Designing a minibinder against ArsD

The target is ArsD from Bacillaceae, a metallochaperone that delivers arsenite to an efflux pump.

Target sequence: MPKIEIFDPALCCSTGVCGPDVDPELTRFAKLHVELQRAGVDASRYNLSQEPGPFVENPEVGAIINEDLSLLPLTAIDGKVVKKGAYPTEAELMDWLQLDEGALRPKQPKNAINLL

Starting binder, 65 residues: SSFSLEEYKALFEAVVRFFYRKTNSPEARKIAEKWEKWFEKTKNPEKAELLFRIFIKLFRIFIGQ

Folding the sequences together gives this model.
Amino acid sequence: MPKIEIFDPALCCSTGVCGPDVDPELTRFAKLHVELQRAGVDASRYNLSQEPGPFVENPEVGAIINEDLSLLPLTAIDGKVVKKGAYPTEAELMDWLQLDEGALRPKQPKNAINLL
Amino acid sequence: SSFSLEEYKALFEAVVRFFYRKTNSPEARKIAEKWEKWFEKTKNPEKAELLFRIFIKLFRIFIGQ
């Protein structure tokens, strides 16, 4: 299974709640990230201000952000950058990682059964 | 265009000292401290150059430049 790496910008918080505003894209992708891990995908996420090492250890990533930091976030599959400037959609993840339809959907919670 | 590993580390330290003089932000100081640790670990001058160039871009963001 391919490795996916997400390179977050410096002022991004991974939950999408950073100060007084909520960023829906960060919240959306935070949920997908949890779903990737639950599906057994080798998924890592790095923040530039907290973890600059991974950004410079990948030569393609390092070159892109040295050119223009506004090109973050970046998505890499097996070390190759496949998307710049936006977080992946569910459809992109399924395509890149060759996942079946519904593989990234959460299981129905046990409490939902108890409400019958 | 390229400096030695020691020269990049010296440039980084000078920029960090200037940064601390210009800002009272505890968050910015914590970020600079994390980057200092990464500079200390770096043995490759090409990676040190990238760290330095990226830090300068971040520094401008944190001081509102």

The site on the target combines loop residues, including Leu11, Leu48, Ser49 and Gln50, with a helical surface running from Pro52 to Leu69. The binder faces it with helices 2 and 3. Every structure and effect described here comes from computed predictions of the interface, not from measurement.

Each candidate makes substitutions in the reference, meaning the best binder so far.

What is the predicted binding outcome of Ile54→Asp?

Result: Greatly impaired binding. Ile54, on binder helix 3, rests against target Leu48 and Ile65, whereas the aspartate version has no reliable placement. Burying a charge between hydrophobic side chains is the likely cost.

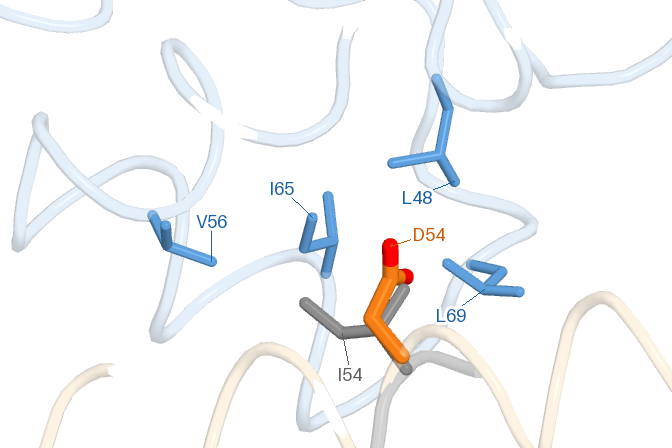
Ile54→Asp overlaid on the reference pose, with the old side chain gray, the new one orange and target Leu48, Val56, Ile65 and Leu69 blue. Throughout, dashed lines are the polar contacts of just the one model drawn; some don't hold up in repeat predictions, and the text doesn't count them.

True or false: Ile54→Pro with Phe62→Leu makes a weaker predicted binder?

Result: True, much weaker. In the reference, Ile54 meets target Leu48 and Ile65, and Phe62 meets target Leu11. The candidate's position is uncertain. Proline probably distorts helix 3, though the two effects cannot be separated.

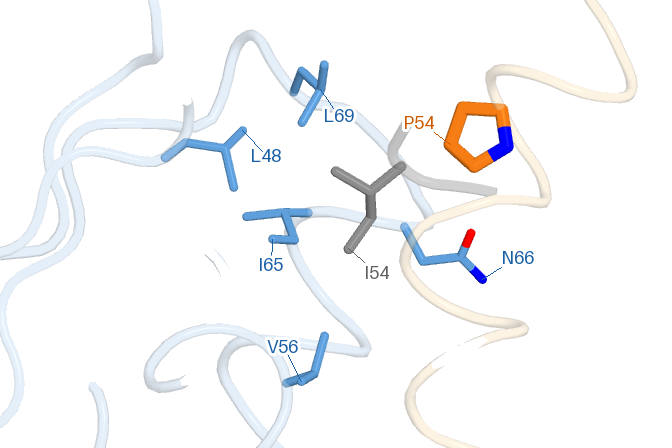
Ile54→Pro overlaid on the reference pose, near target Leu48 and Ile65.

Gain, loss or no change from Lys57→Leu?

Result: A predicted loss. Lys57, on helix 3, touches target Asn66 and Leu69 and hydrogen-bonds to the Asn66 backbone. Leucine keeps only the Leu69 contact, and binder Trp35 stops packing against target Leu48. This suggests that the lysine's polar tip matters.

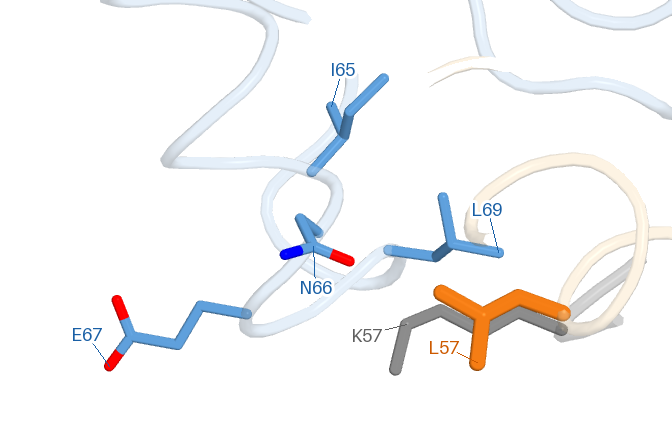
Lys57→Leu beside target Asn66 and Leu69.

Does Ile54→Lys with Lys57→Met sacrifice predicted binding strength?

Result: Yes, a great deal, and no dependable pose emerges. Lysine at 54 would bring charge to target Leu48 and Ile65, while methionine cannot donate the hydrogen bond to target Asn66. Either could contribute.

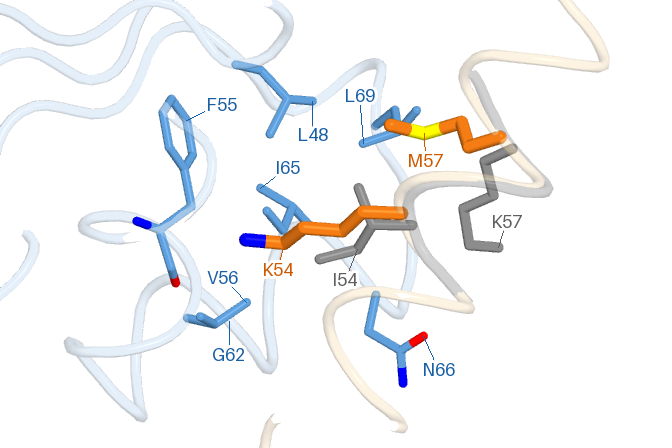
Ile54→Lys and Lys57→Met overlaid on the reference pose, near target Leu48, Ile65 and Asn66.

How is binding expected to respond to Ile31→Ser with Lys57→Ile?

Result: It is impaired. Ile31, on helix 2, originally touches target Ser49, and Lys57 bonds to target Asn66. The new pose is too uncertain to interpret, but isoleucine, like leucine, lacks a side-chain donor for that bond.

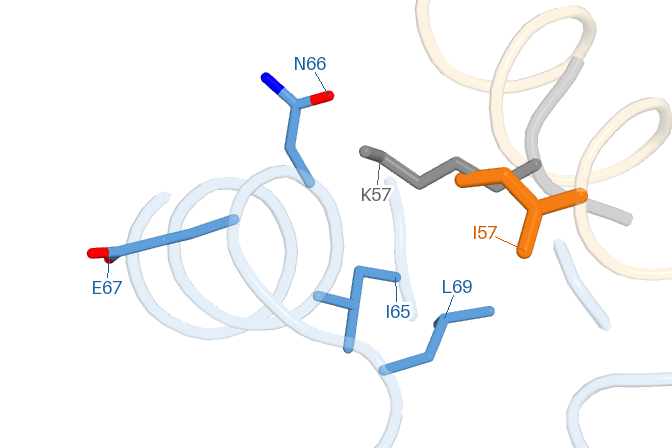
Lys57→Ile beside target Asn66 and Leu69.

True or false: Lys57→Pro weakens modelled binding?

Result: True. Proline retains contact with target Leu69 but not Asn66, and may bend the helix. Binder Ile54 also leaves target Leu48. New contacts from binder Ile61 to target Leu11 and binder Phe62 to target Ser49 do not compensate.

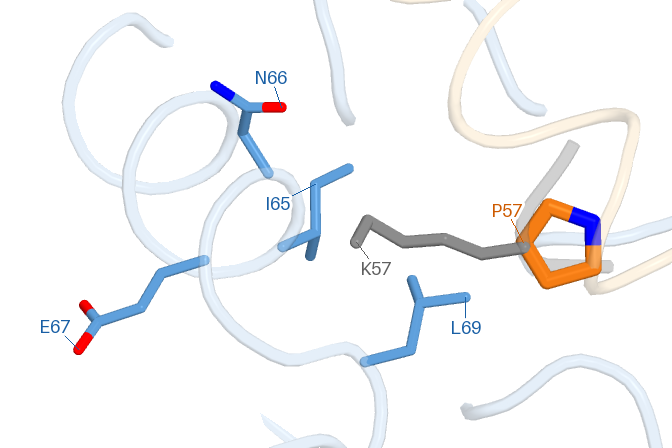
Lys57→Pro beside target Asn66 and Leu69.

Gain, loss or no change from Leu50→Tyr with Leu58→Tyr?

Result: A large predicted loss. On helix 3, Leu50 fits against target Val56, Gly62 and Asn66, and Leu58 against target Leu48 and Leu69. With both tyrosines, the binder cannot be placed reliably, perhaps because at least one ring is too bulky.

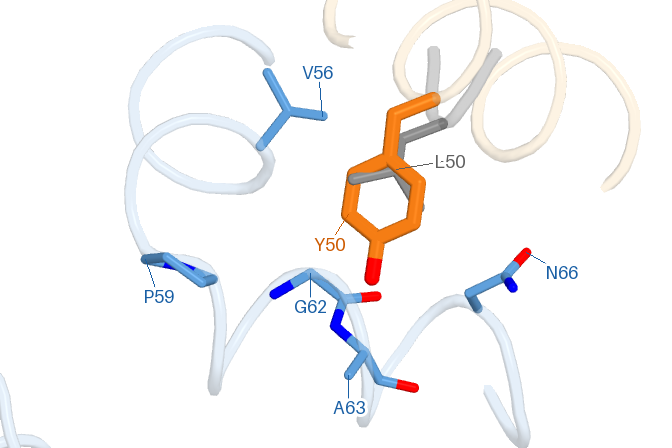
Leu50→Tyr beside target Val56, Gly62 and Asn66.

Does Lys34→Tyr sacrifice binding strength?

Result: No, predicted strength improves. Lys34, on helix 2, touches and hydrogen-bonds to target Gln50. Tyrosine keeps the contact without the bond, and binder Phe62 loses touch with target Leu11, so the contacts do not explain the gain. This candidate becomes the reference.

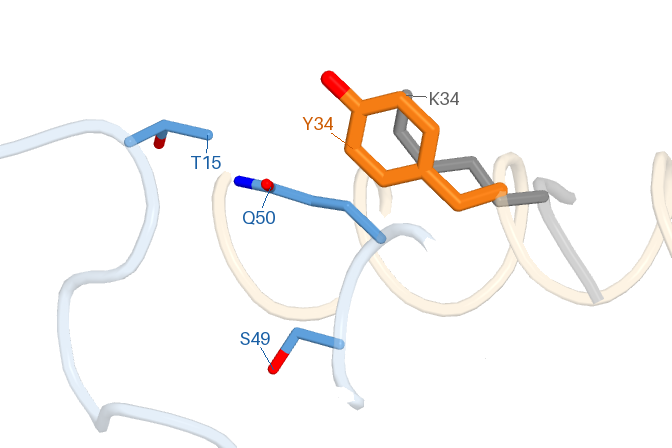
Lys34→Tyr beside target Ser49 and Gln50.

What is the computed binding outcome of Arg53→Gln?

Result: Essentially unchanged binding. Arg53, on helix 3, only grazes target Asn66, while glutamine hydrogen-bonds to it. That bond may merely replace one with water. The reference keeps arginine.

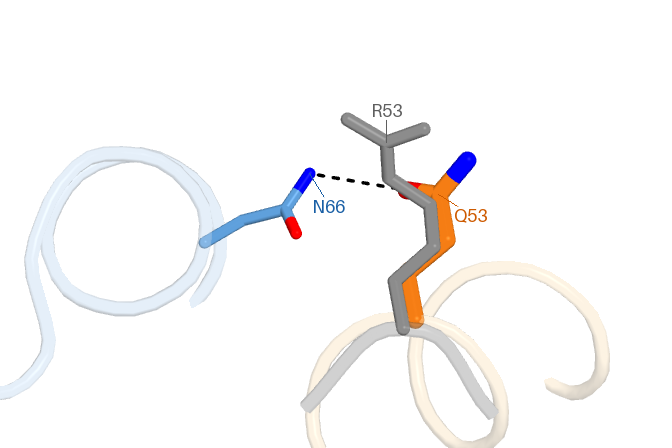
Arg53→Gln beside target Asn66.

True or false: Glu27→Phe with Ile31→Thr makes a weaker binder?

Result: False, it is predicted to be stronger. Glu27, on helix 2, has no lasting contact, but phenylalanine reaches target Leu11 and Ser49. Threonine keeps isoleucine's contact with that serine and adds a hydrogen bond. Binder Ile54 and Leu58 also gain contacts with target Asn66 and Leu48, respectively. Both the nonpolar cover and the polar pairing plausibly help, and the pair enters the reference.

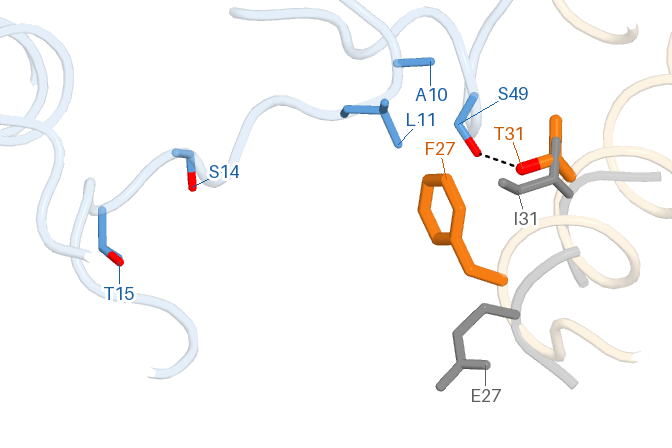
Glu27→Phe and Ile31→Thr beside target Leu11 and Ser49.

Gain, loss or no change from Leu58→Asp with Phe62→Leu?

Result: A large predicted loss. In the current reference, Leu58 lies against target Ala10 and Leu48, and Phe62 again meets target Leu11. The candidate has no trustworthy pose. Charge on this nonpolar patch is a likely cause, although Leu62 may contribute.

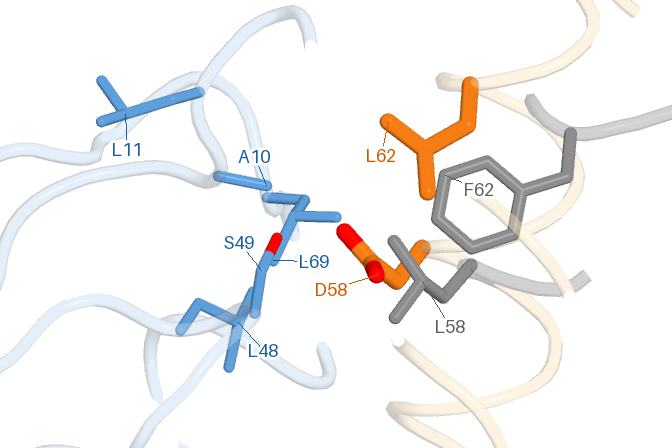
Leu58→Asp and Phe62→Leu beside target Ala10, Leu11 and Leu48.

Does Arg53→Trp with Ile54→Val sacrifice binding strength?

Result: No, predicted strength is about preserved. Tryptophan only brushes target Asn66, which arginine now rests against. Valine loses that asparagine but keeps target Leu48 and Ile65, suggesting that a smaller branched hydrophobe can serve. Neither substitution is kept.

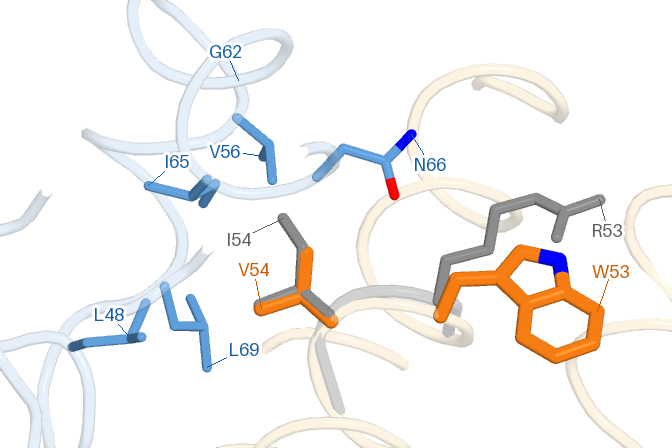
Arg53→Trp and Ile54→Val beside target Leu48, Ile65 and Asn66.

How does modelled binding fare with Ile54→Met and Phe62→Ile?

Result: It is impaired. Methionine keeps target Ile65 but trades target Leu48 and Asn66 for Val56, and position 62 loses target Leu11. Binder Ile61 picks up target Leu69. Since both replacements are hydrophobic, shape appears to matter at one or both positions.

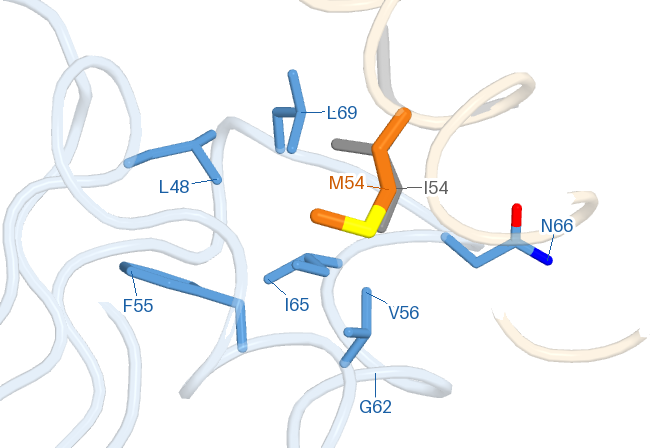
Ile54→Met beside target Leu48, Val56 and Ile65.

True or false: Trp35→His makes a weaker binder?

Result: False; predicted binding barely shifts. Trp35, on helix 2, covers target Leu48 and Pro52 and hydrogen-bonds to the target backbone at Leu48 and Ser49. Histidine keeps the Leu48 bond and Pro52 contact, which may suffice. Binder Tyr34 gains target Ser49, while binder Ile54 loses target Asn66. Tryptophan stays in the reference.

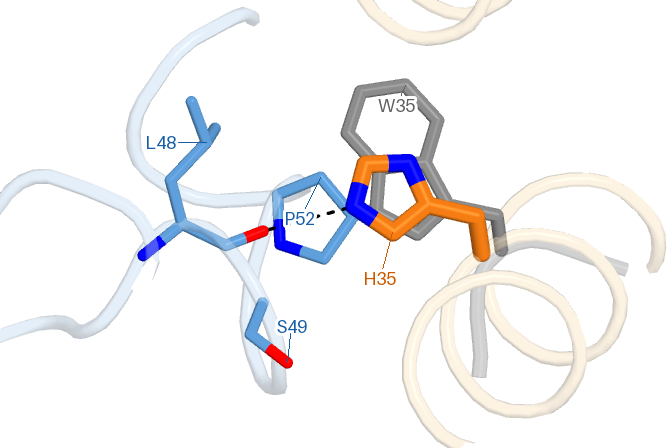
Trp35→His beside target Leu48, Ser49 and Pro52.

Gain, loss or no change from Tyr34→Asn with Phe39→Met?

Result: A predicted gain. Asparagine retains the contact with target Gln50 and hydrogen-bonds to the target Ser49 backbone, as binder Trp35 gives up its own bond there. The short amide may suit this loop. Neither residue at 39, also on helix 2, steadily touches the target, but an indirect effect remains possible. Both substitutions join the reference.

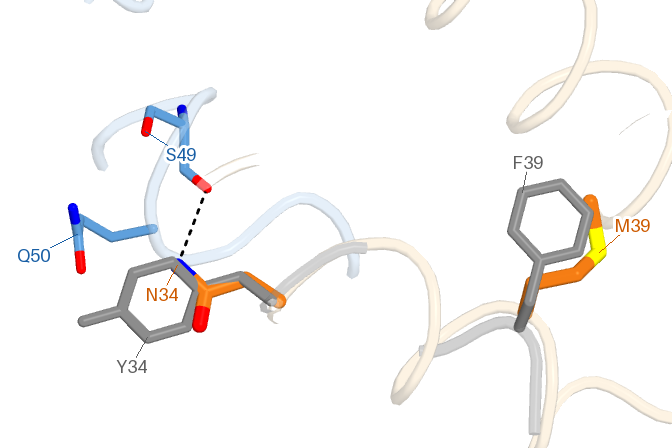
Tyr34→Asn and Phe39→Met with target Ser49 and Gln50.

Does Phe27→Lys with Asn34→Asp sacrifice predicted binding strength?

Result: Yes, severely. Lysine scarcely reaches target Leu11, where phenylalanine covers both it and target Ser49. Aspartate still touches target Gln50 but lacks asparagine's donor for the Ser49 backbone. Binder Trp35 regains its bond to that serine, while binder Thr31 loses its own. Lost packing and bonding may both contribute, and the reference stands.

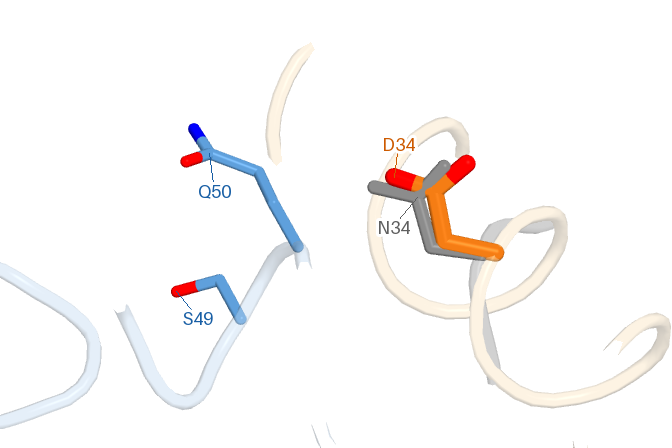
Asn34→Asp beside target Ser49 and Gln50.

The best design overall carries Glu27→Phe, Ile31→Thr, Lys34→Asn and Phe39→Met. It is predicted to bind far better than the starting binder, with a confidently modelled interface.

Final sequence: SSFSLEEYKALFEAVVRFFYRKTNSPFARKTAENWEKWMEKTKNPEKAELLFRIFIKLFRIFIGQ

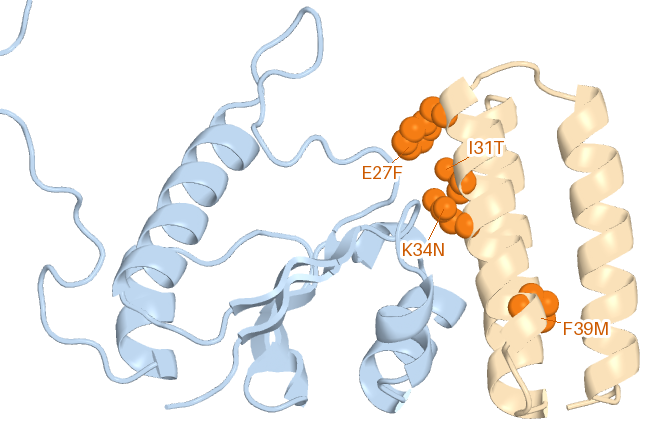
The final complex, with the target pale blue, the binder pale orange and side chains differing from the start as orange spheres.

On binder helix 3, the predictions favor branched hydrophobic side chains at 50, 54 and 58, facing the target patch of Leu48, Val56, Ile65 and Leu69, and a lysine at 57 to bond with the target Asn66 backbone. Binder Phe62 covers target Leu11, though it is never changed alone. Binder Trp38 and Leu51 against target Pro52, and the salt bridge from binder Lys47 to target Glu57, remain untested.

On helix 2, the predictions favor an aromatic ring at 27 over target Leu11, combined with small, neutral hydrogen-bonding side chains at 31 and 34 for target Ser49. Position 35 accepts histidine, and 53 is permissive. They argue against charge at 54 or 58, proline in helix 3, nonpolar replacements at 57, paired tyrosines at 50 and 58, and lysine at 27 together with aspartate at 34.